Mutating a minibinder against NrdR

The target is NrdR, a transcriptional repressor from Actinomycetes.

Target sequence: MRCLFCRSDDTKVIDSRTSEDGISIRRRRECQLCKRRFSTLETASLTVIKRNGTSEPFRREKVVTGVHKACQGRPVTKADLAVLAQRVEESLRASGNSQVDSNDIGLAILPELLRLDQVAYIRFASVYQDFDSLEDFSRAVERLKNQ

Starting design, a 68-residue minibinder: NIFEELERRLEGKDSKKFRVLKKLLKFIKKLDKKAKENPEDAEETEFEVSILLSVLQFMIDMYEEEDQ

This is the structural model for those sequences.
Amino acid sequence: MRCLFCRSDDTKVIDSRTSEDGISIRRRRECQLCKRRFSTLETASLTVIKRNGTSEPFRREKVVTGVHKACQGRPVTKADLAVLAQRVEESLRASGNSQVDSNDIGLAILPELLRLDQVAYIRFASVYQDFDSLEDFSRAVERLKNQ
Amino acid sequence: NIFEELERRLEGKDSKKFRVLKKLLKFIKKLDKKAKENPEDAEETEFEVSILLSVLQFMIDMYEEEDQ
Repeated sequence: MRCLFCRSDDTKVIDSRTSEDGISIRRRRECQLCKRRFSTLETASLTVIKRNGTSEPFRREKVVTGVHKACQGRPVTKADLAVLAQRVEESLRASGNSQVDSNDIGLAILPELLRLDQVAYIRFASVYQDFDSLEDFSRAVERLKNQ
Repeated sequence: NIFEELERRLEGKDSKKFRVLKKLLKFIKKLDKKAKENPEDAEETEFEVSILLSVLQFMIDMYEEEDQ
């Protein structure tokens, strides 16, 4: 891997660690020419295809932001949302696809919200799935009763 | 009272999305009345009313932000 500082290709790994979630590898590298050190993170590719056709890397922070309003006034902590975002990422990566869209992300969020807070779940589902009839609301409430 | 407040927030809003919310509010009022008239069977109905009110308030908030 090329040095960030002098662009020499002569860098070597001096330490490697698997991340806590087991899906990435943190490496410490040293340039053999300039002796400066830097860290890299290796992970499987996961990109989000936006509705306008552009792409961006998957980010857990966007999942947290996306569900935050549905959780307003609910007994849901920042730690709860961090765990939810991690499980959403794991679910998306388990499909084996390197590309997902907003629909795939929304579908991955729903079961995690349901485990976390029933009100937040229905709030998110009502907007995300565009509830447009009384039947949509009735089905969602029935799902909660069967949990 | 919460029903009068929500009726006021929906007053004059006639788009398709708000018409669904007006129907939902009428349905919730009917459930609430039913629960008060039949207290022996009220617990499940009161749970439904509380959930649907929370969702209705949330959707009104979301749609009002979208229209700004």

The site is mostly helical. The target presents a hydrophobic surface that includes I122, V127, L134, F137 and V141, along with the charged K69, R123 and K145 and a loop from D130 to S133. The binder meets it with helices 2 and 3. Every structure and outcome here comes from computation, and none is measured. Mutations are always in the binder, and each round is compared with the current lead, initially the starting design.

Round 1 changes V to F at position 20, in helix 2. With this mutation in place, the binder is predicted to underperform the current lead. Valine rests against the target's D132, while phenylalanine also reaches S133 and F137. The ring may be too bulky beside this polar loop, so V20 stays.

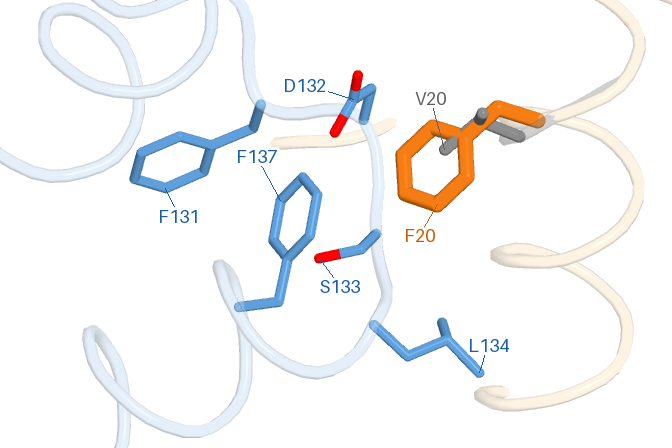
V to F at position 20 near target D132, S133 and F137, with the old side chain gray, the new one orange and target residues blue. In every panel, a dashed line is a polar contact in that particular model; the text goes by what most predictions agree on, which may be fewer bonds.

In round 2, E to V at position 65, in helix 3, is expected to leave affinity about intact. Glutamate forms a salt bridge with the target's K69, and valine finds no lasting partner. That charge pair apparently contributes little. The lead is unchanged.

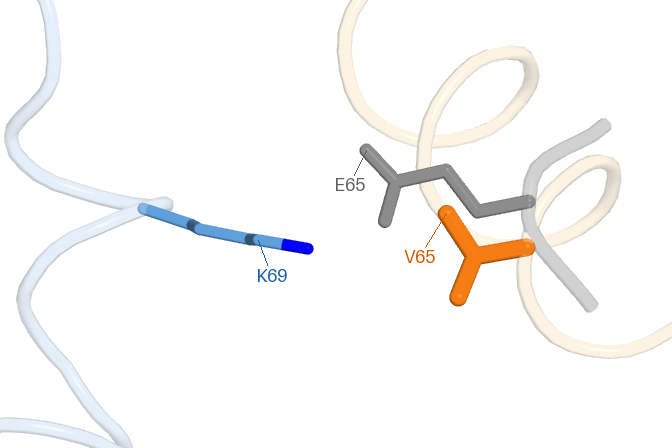
E to V at position 65, with target K69.

Round 3 introduces E to D at position 65, which will leave binding much the same, according to the prediction. The shorter acid preserves the salt bridge to the target's K69. The position seems tolerant with or without a charge, and E65 is retained.

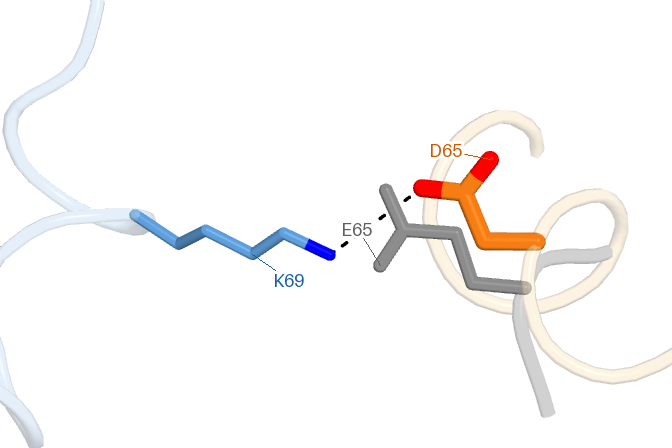
E to D at position 65, with target K69.

Round 4 tests F to S at position 58, in helix 3. It would seem that this leaves predicted affinity far lower. Phenylalanine nestles among the target's K69, A70, R123 and V127, whereas the serine variant cannot be placed reliably on the target. A small hydroxyl side chain probably cannot replace the ring's nonpolar surface. F58 stays.

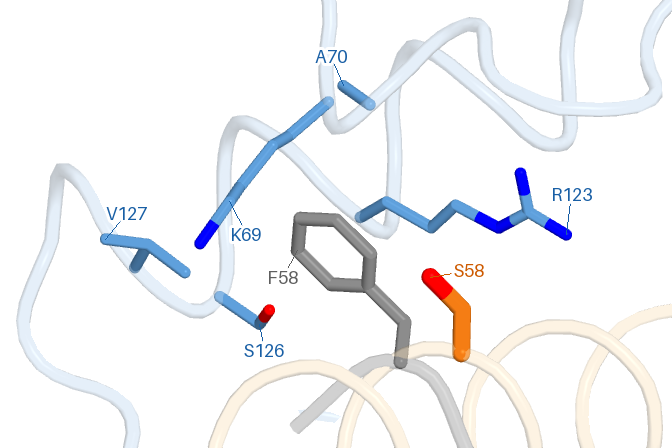
F to S at position 58, with target K69, A70, R123 and V127.

Round 5 changes L to F at position 24, in helix 2. With this mutation, the modelled binder falls behind the current lead. Leucine lies against the target's L134 and F137. Phenylalanine adds F131 and S133, and binder I51 settles against target L144. The extra contacts do not explain the loss, though the ring may fit poorly by the loop. L24 is kept.

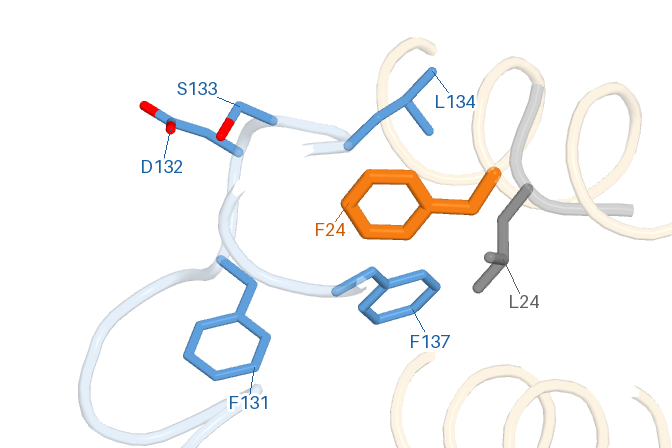
L to F at position 24, with target F131, S133, L134 and F137.

Round 6 combines L to K at position 24, E to K at position 44 and S to T at position 54, the latter two in helix 3. Together they are expected to lower affinity sharply, and no dependable pose emerges. One lysine replaces the leucine facing target L134 and F137, and the other turns the salt-bridge partner of target K145 into a like charge. Threonine adds a methyl where serine hydrogen-bonds to target R123. Either lysine could plausibly do harm, but the effects cannot be separated. All three are dropped.

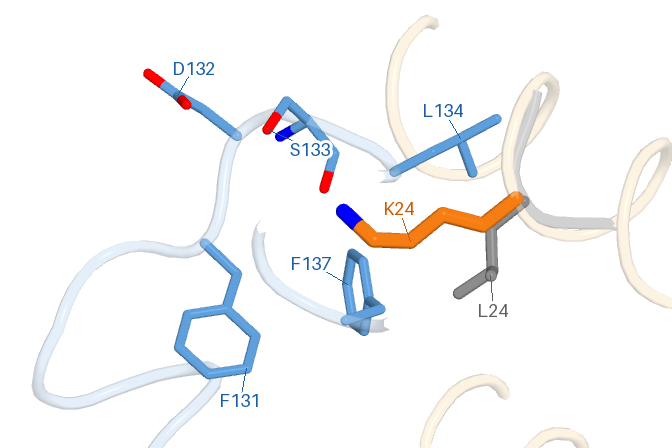
L to K at position 24, laid onto the earlier design's pose, with target L134 and F137.

Round 7 introduces I to L at position 51, in helix 3, and binding is predicted to rise. Isoleucine only grazes the target's V119, I122 and L144, while leucine packs against them. Moving the branch away from the backbone seems to bring the same nonpolar bulk closer to this patch. This design becomes the current lead.

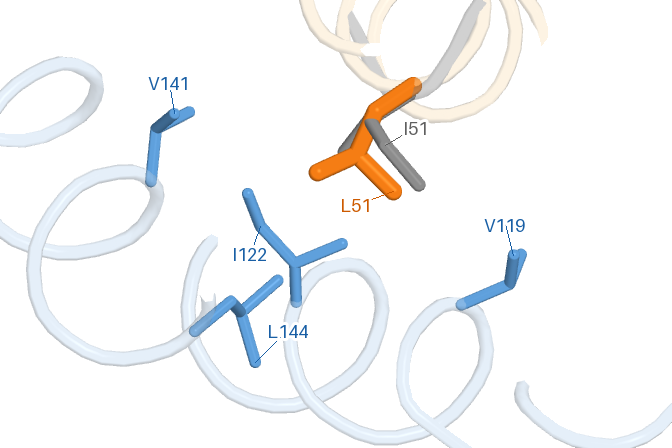
I to L at position 51, with target V119, I122 and L144.

Round 8 tests E to W at position 48, in helix 3. It would seem that this leaves modelled affinity lower. Glutamate touches the target's V141 and pairs with K145. Tryptophan adds L144 but gives up the charge pair. Binder E44 also loses K145 and binder L51 loses I122, although binder K16 gains a salt bridge to target D132. The large ring may disturb its neighbours, and E48 stays.

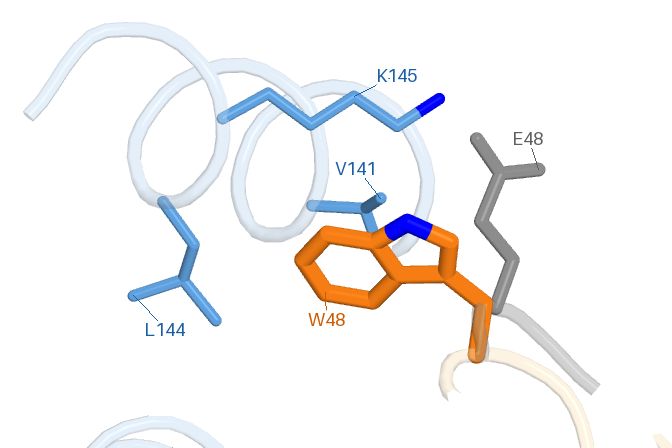
E to W at position 48, with target V141, L144 and K145.

Round 9 makes three mutations in helix 3: S to A at position 54, F to H at position 58 and M to K at position 62. With these in place, the binder is predicted to fall far short of the current lead, and its placement is uncertain. Alanine removes the hydroxyl near target R123, histidine makes the ring smaller and more polar, and lysine puts a positive charge where methionine touches target K69 and V127. Round 4 makes the loss of F58 a suspect without isolating it here. None is kept.

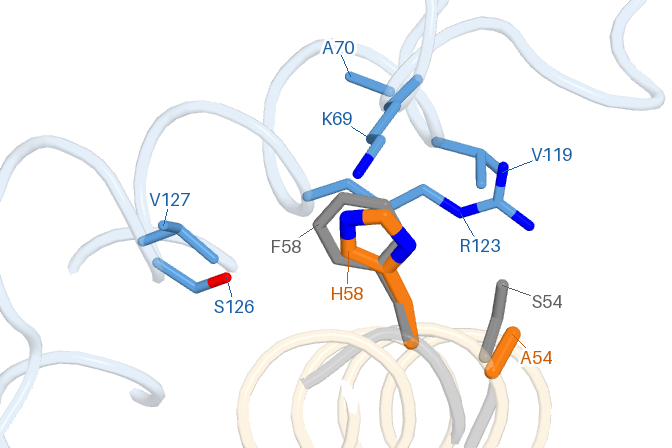
F to H at position 58 and S to A at position 54, laid onto the earlier design's pose, with target K69, R123 and V127.

In round 10, F to V at position 27, in helix 2, is expected to leave affinity roughly intact. Both side chains touch the target's L134. Binder K23 now does too, and binder V20 gains target S133. A large ring seems unnecessary here, but the lead is unchanged.

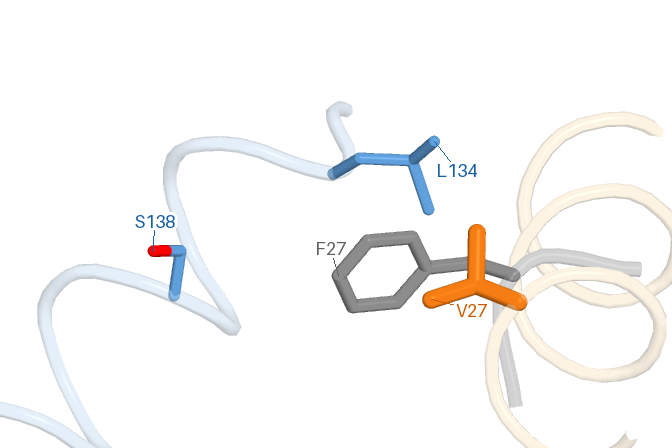
F to V at position 27, with target L134 and S138.

Round 11 introduces L to Y at position 52, in helix 3, which should leave computed binding about the same. Tyrosine keeps leucine's contacts with the target's F137 and V141 and adds S138, while binder V20 gains S133. However, binder E48 loses V141, and binder L51 loses V119 and I122. Gains and losses may cancel, and L52 stays.

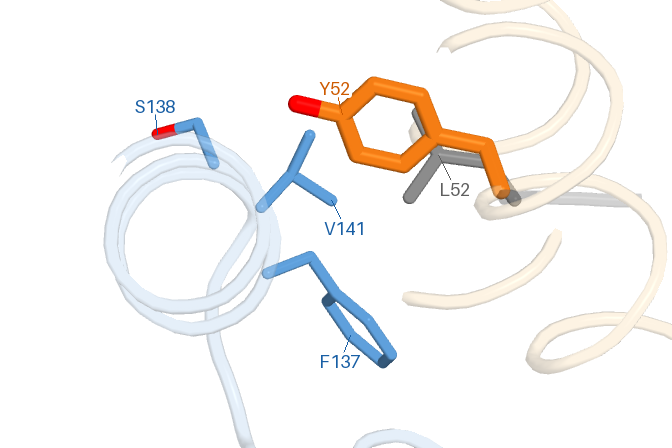
L to Y at position 52, with target F137, S138 and V141.

Round 12 tests E to D at position 44. It would seem that this leaves predicted affinity where it was. Aspartate no longer lies along the target's K145 but still forms the salt bridge, so glutamate's extra length appears dispensable. The lead keeps E44.

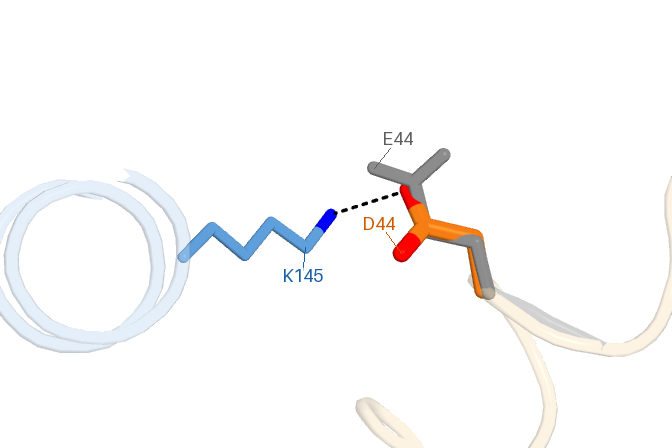
E to D at position 44, with target K145.

Round 13 changes F to E at position 58. With this mutation in place, the binder is predicted to perform far below the current lead, with no trustworthy pose. The target's K69 and R123 might look like partners for an acid, but the ring probably uses their aliphatic stems, together with A70 and V127, as a hydrophobic seat. F58 stays.

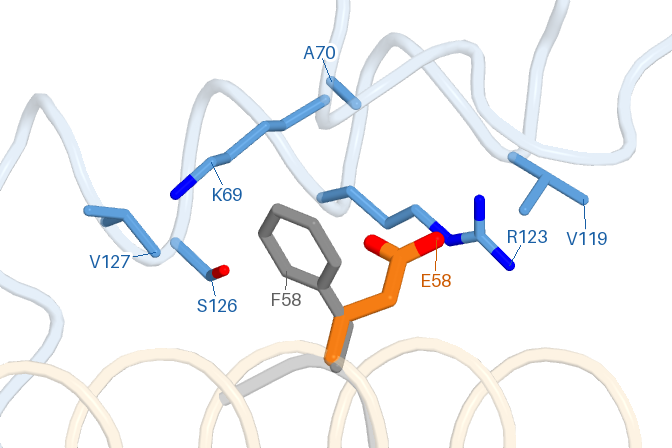
F to E at position 58, laid onto the earlier design's pose, with target K69, A70, R123 and V127.

Round 14 combines F to H at position 27, V to A at position 55 and M to H at position 62. The set is expected to raise affinity. H27 still touches the target's L134, A55 keeps I122 but leaves F137, and H62 keeps V127 but leaves K69. Binder Y63 gains a hydrogen bond to target D130, V20 gains S133, and L51 trades I122 for Q118. The helices may seat a little differently, though no single mutation can take the credit. All three enter the current lead.

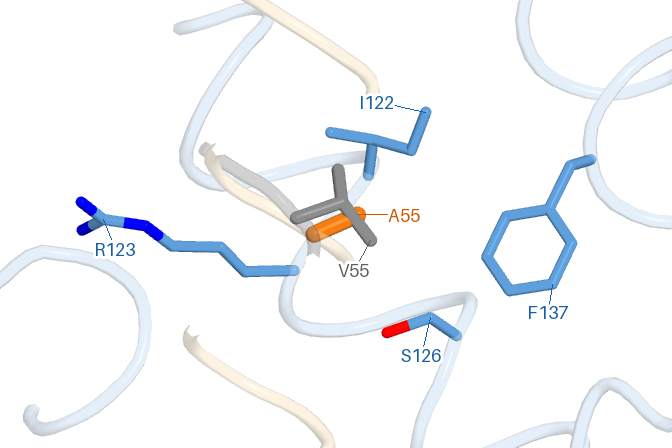
V to A at position 55, with target I122, R123, S126 and F137.

Round 15 introduces L to P at position 52, and binding is predicted to drop steeply. Proline keeps the target's F137 but loses V141. Binder E48 also loses V141, E44 stops packing against target K145, and V20 leaves target S133. Since tyrosine is tolerated here, the likely cause is distortion of helix 3 by proline, which lacks a backbone NH. L52 stays.

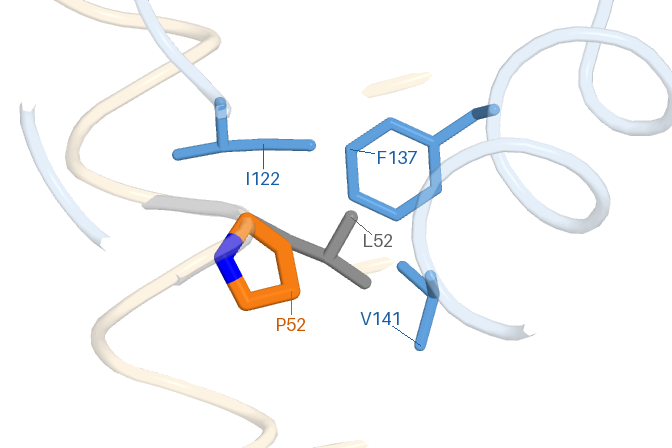
L to P at position 52, with target I122, F137 and V141.

Round 16 tests F to W at position 47, in helix 3. It would seem that this leaves predicted affinity higher. Phenylalanine touches only the target's Q118. Tryptophan hydrogen-bonds to Q118 and extends across V141, L144 and K145, while binder L51 regains target I122. An indole, with its broad face and NH donor, appears well suited to this mixed surface. W47 joins the current lead.

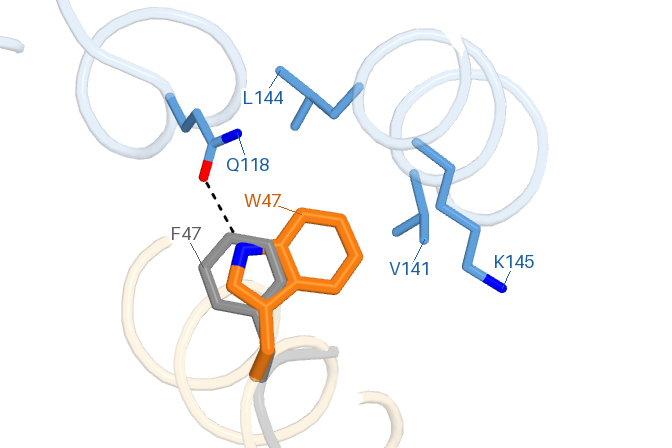
F to W at position 47, with target Q118, V141, L144 and K145.

Round 17 combines K to H at position 16 in helix 2, S to L at position 54 and H to I at position 62. With these in place, the binder is predicted to underperform the current lead. H16 hydrogen-bonds to the backbone of target D132, where lysine has no stable partner. L54 packs against target V119, whereas serine only brushes V119 and R123, and I62 touches K69 instead of V127. Binder M59 shifts from target F137 to V127. These contacts single out no cause, and the set is dropped.

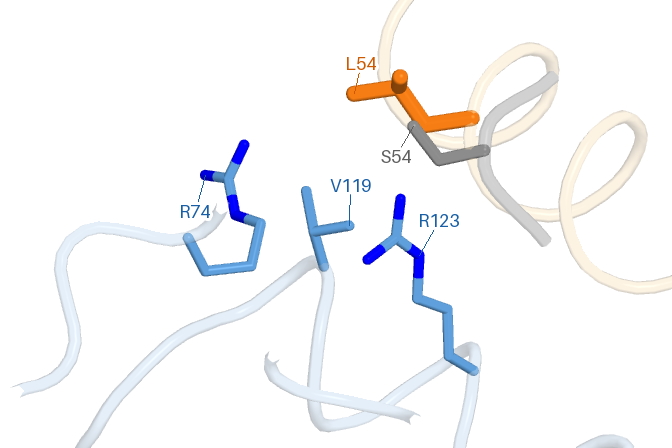
S to L at position 54, with target R74, V119 and R123.

The best design is the one from round 16, carrying H27, W47, L51, A55 and H62. It is predicted to bind far better than the start, and its interface is modelled with confidence.

Final sequence: NIFEELERRLEGKDSKKFRVLKKLLKHIKKLDKKAKENPEDAEETEWEVSLLLSALQFMIDHYEEEDQ

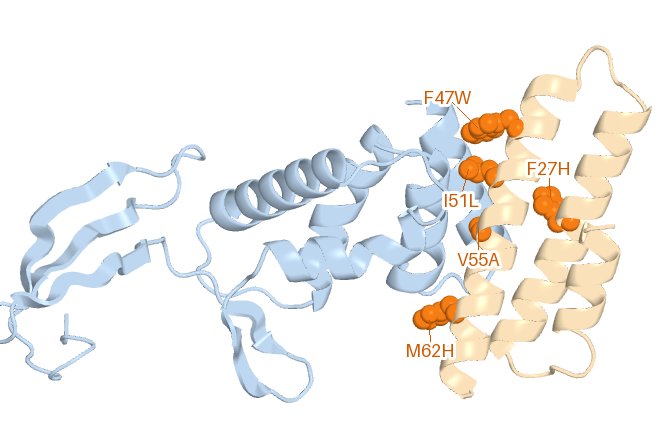
The final complex, with the target pale blue, the binder pale orange and side chains that differ from the start as orange spheres.

The predictions favor a binder whose helix 3 presents a well-fitted hydrophobic face. That means phenylalanine at 58 against target K69, A70, R123 and V127, leucine at 51 against V119, I122 and L144, and tryptophan at 47 reaching from Q118 to K145. Leucine or tyrosine at 52 covers target F137 and V141, and M59 also meets F137. On helix 2, they favor valine at 20 and leucine at 24 beside the target's loop and L134. H27, A55 and H62 are favored as a set. Either acid serves at 44 opposite target K145, while the charge at 65 appears optional. The changes to avoid, by these predictions, are small polar or acidic residues at 58, proline at 52, phenylalanine at 20 or 24, and tryptophan at 48.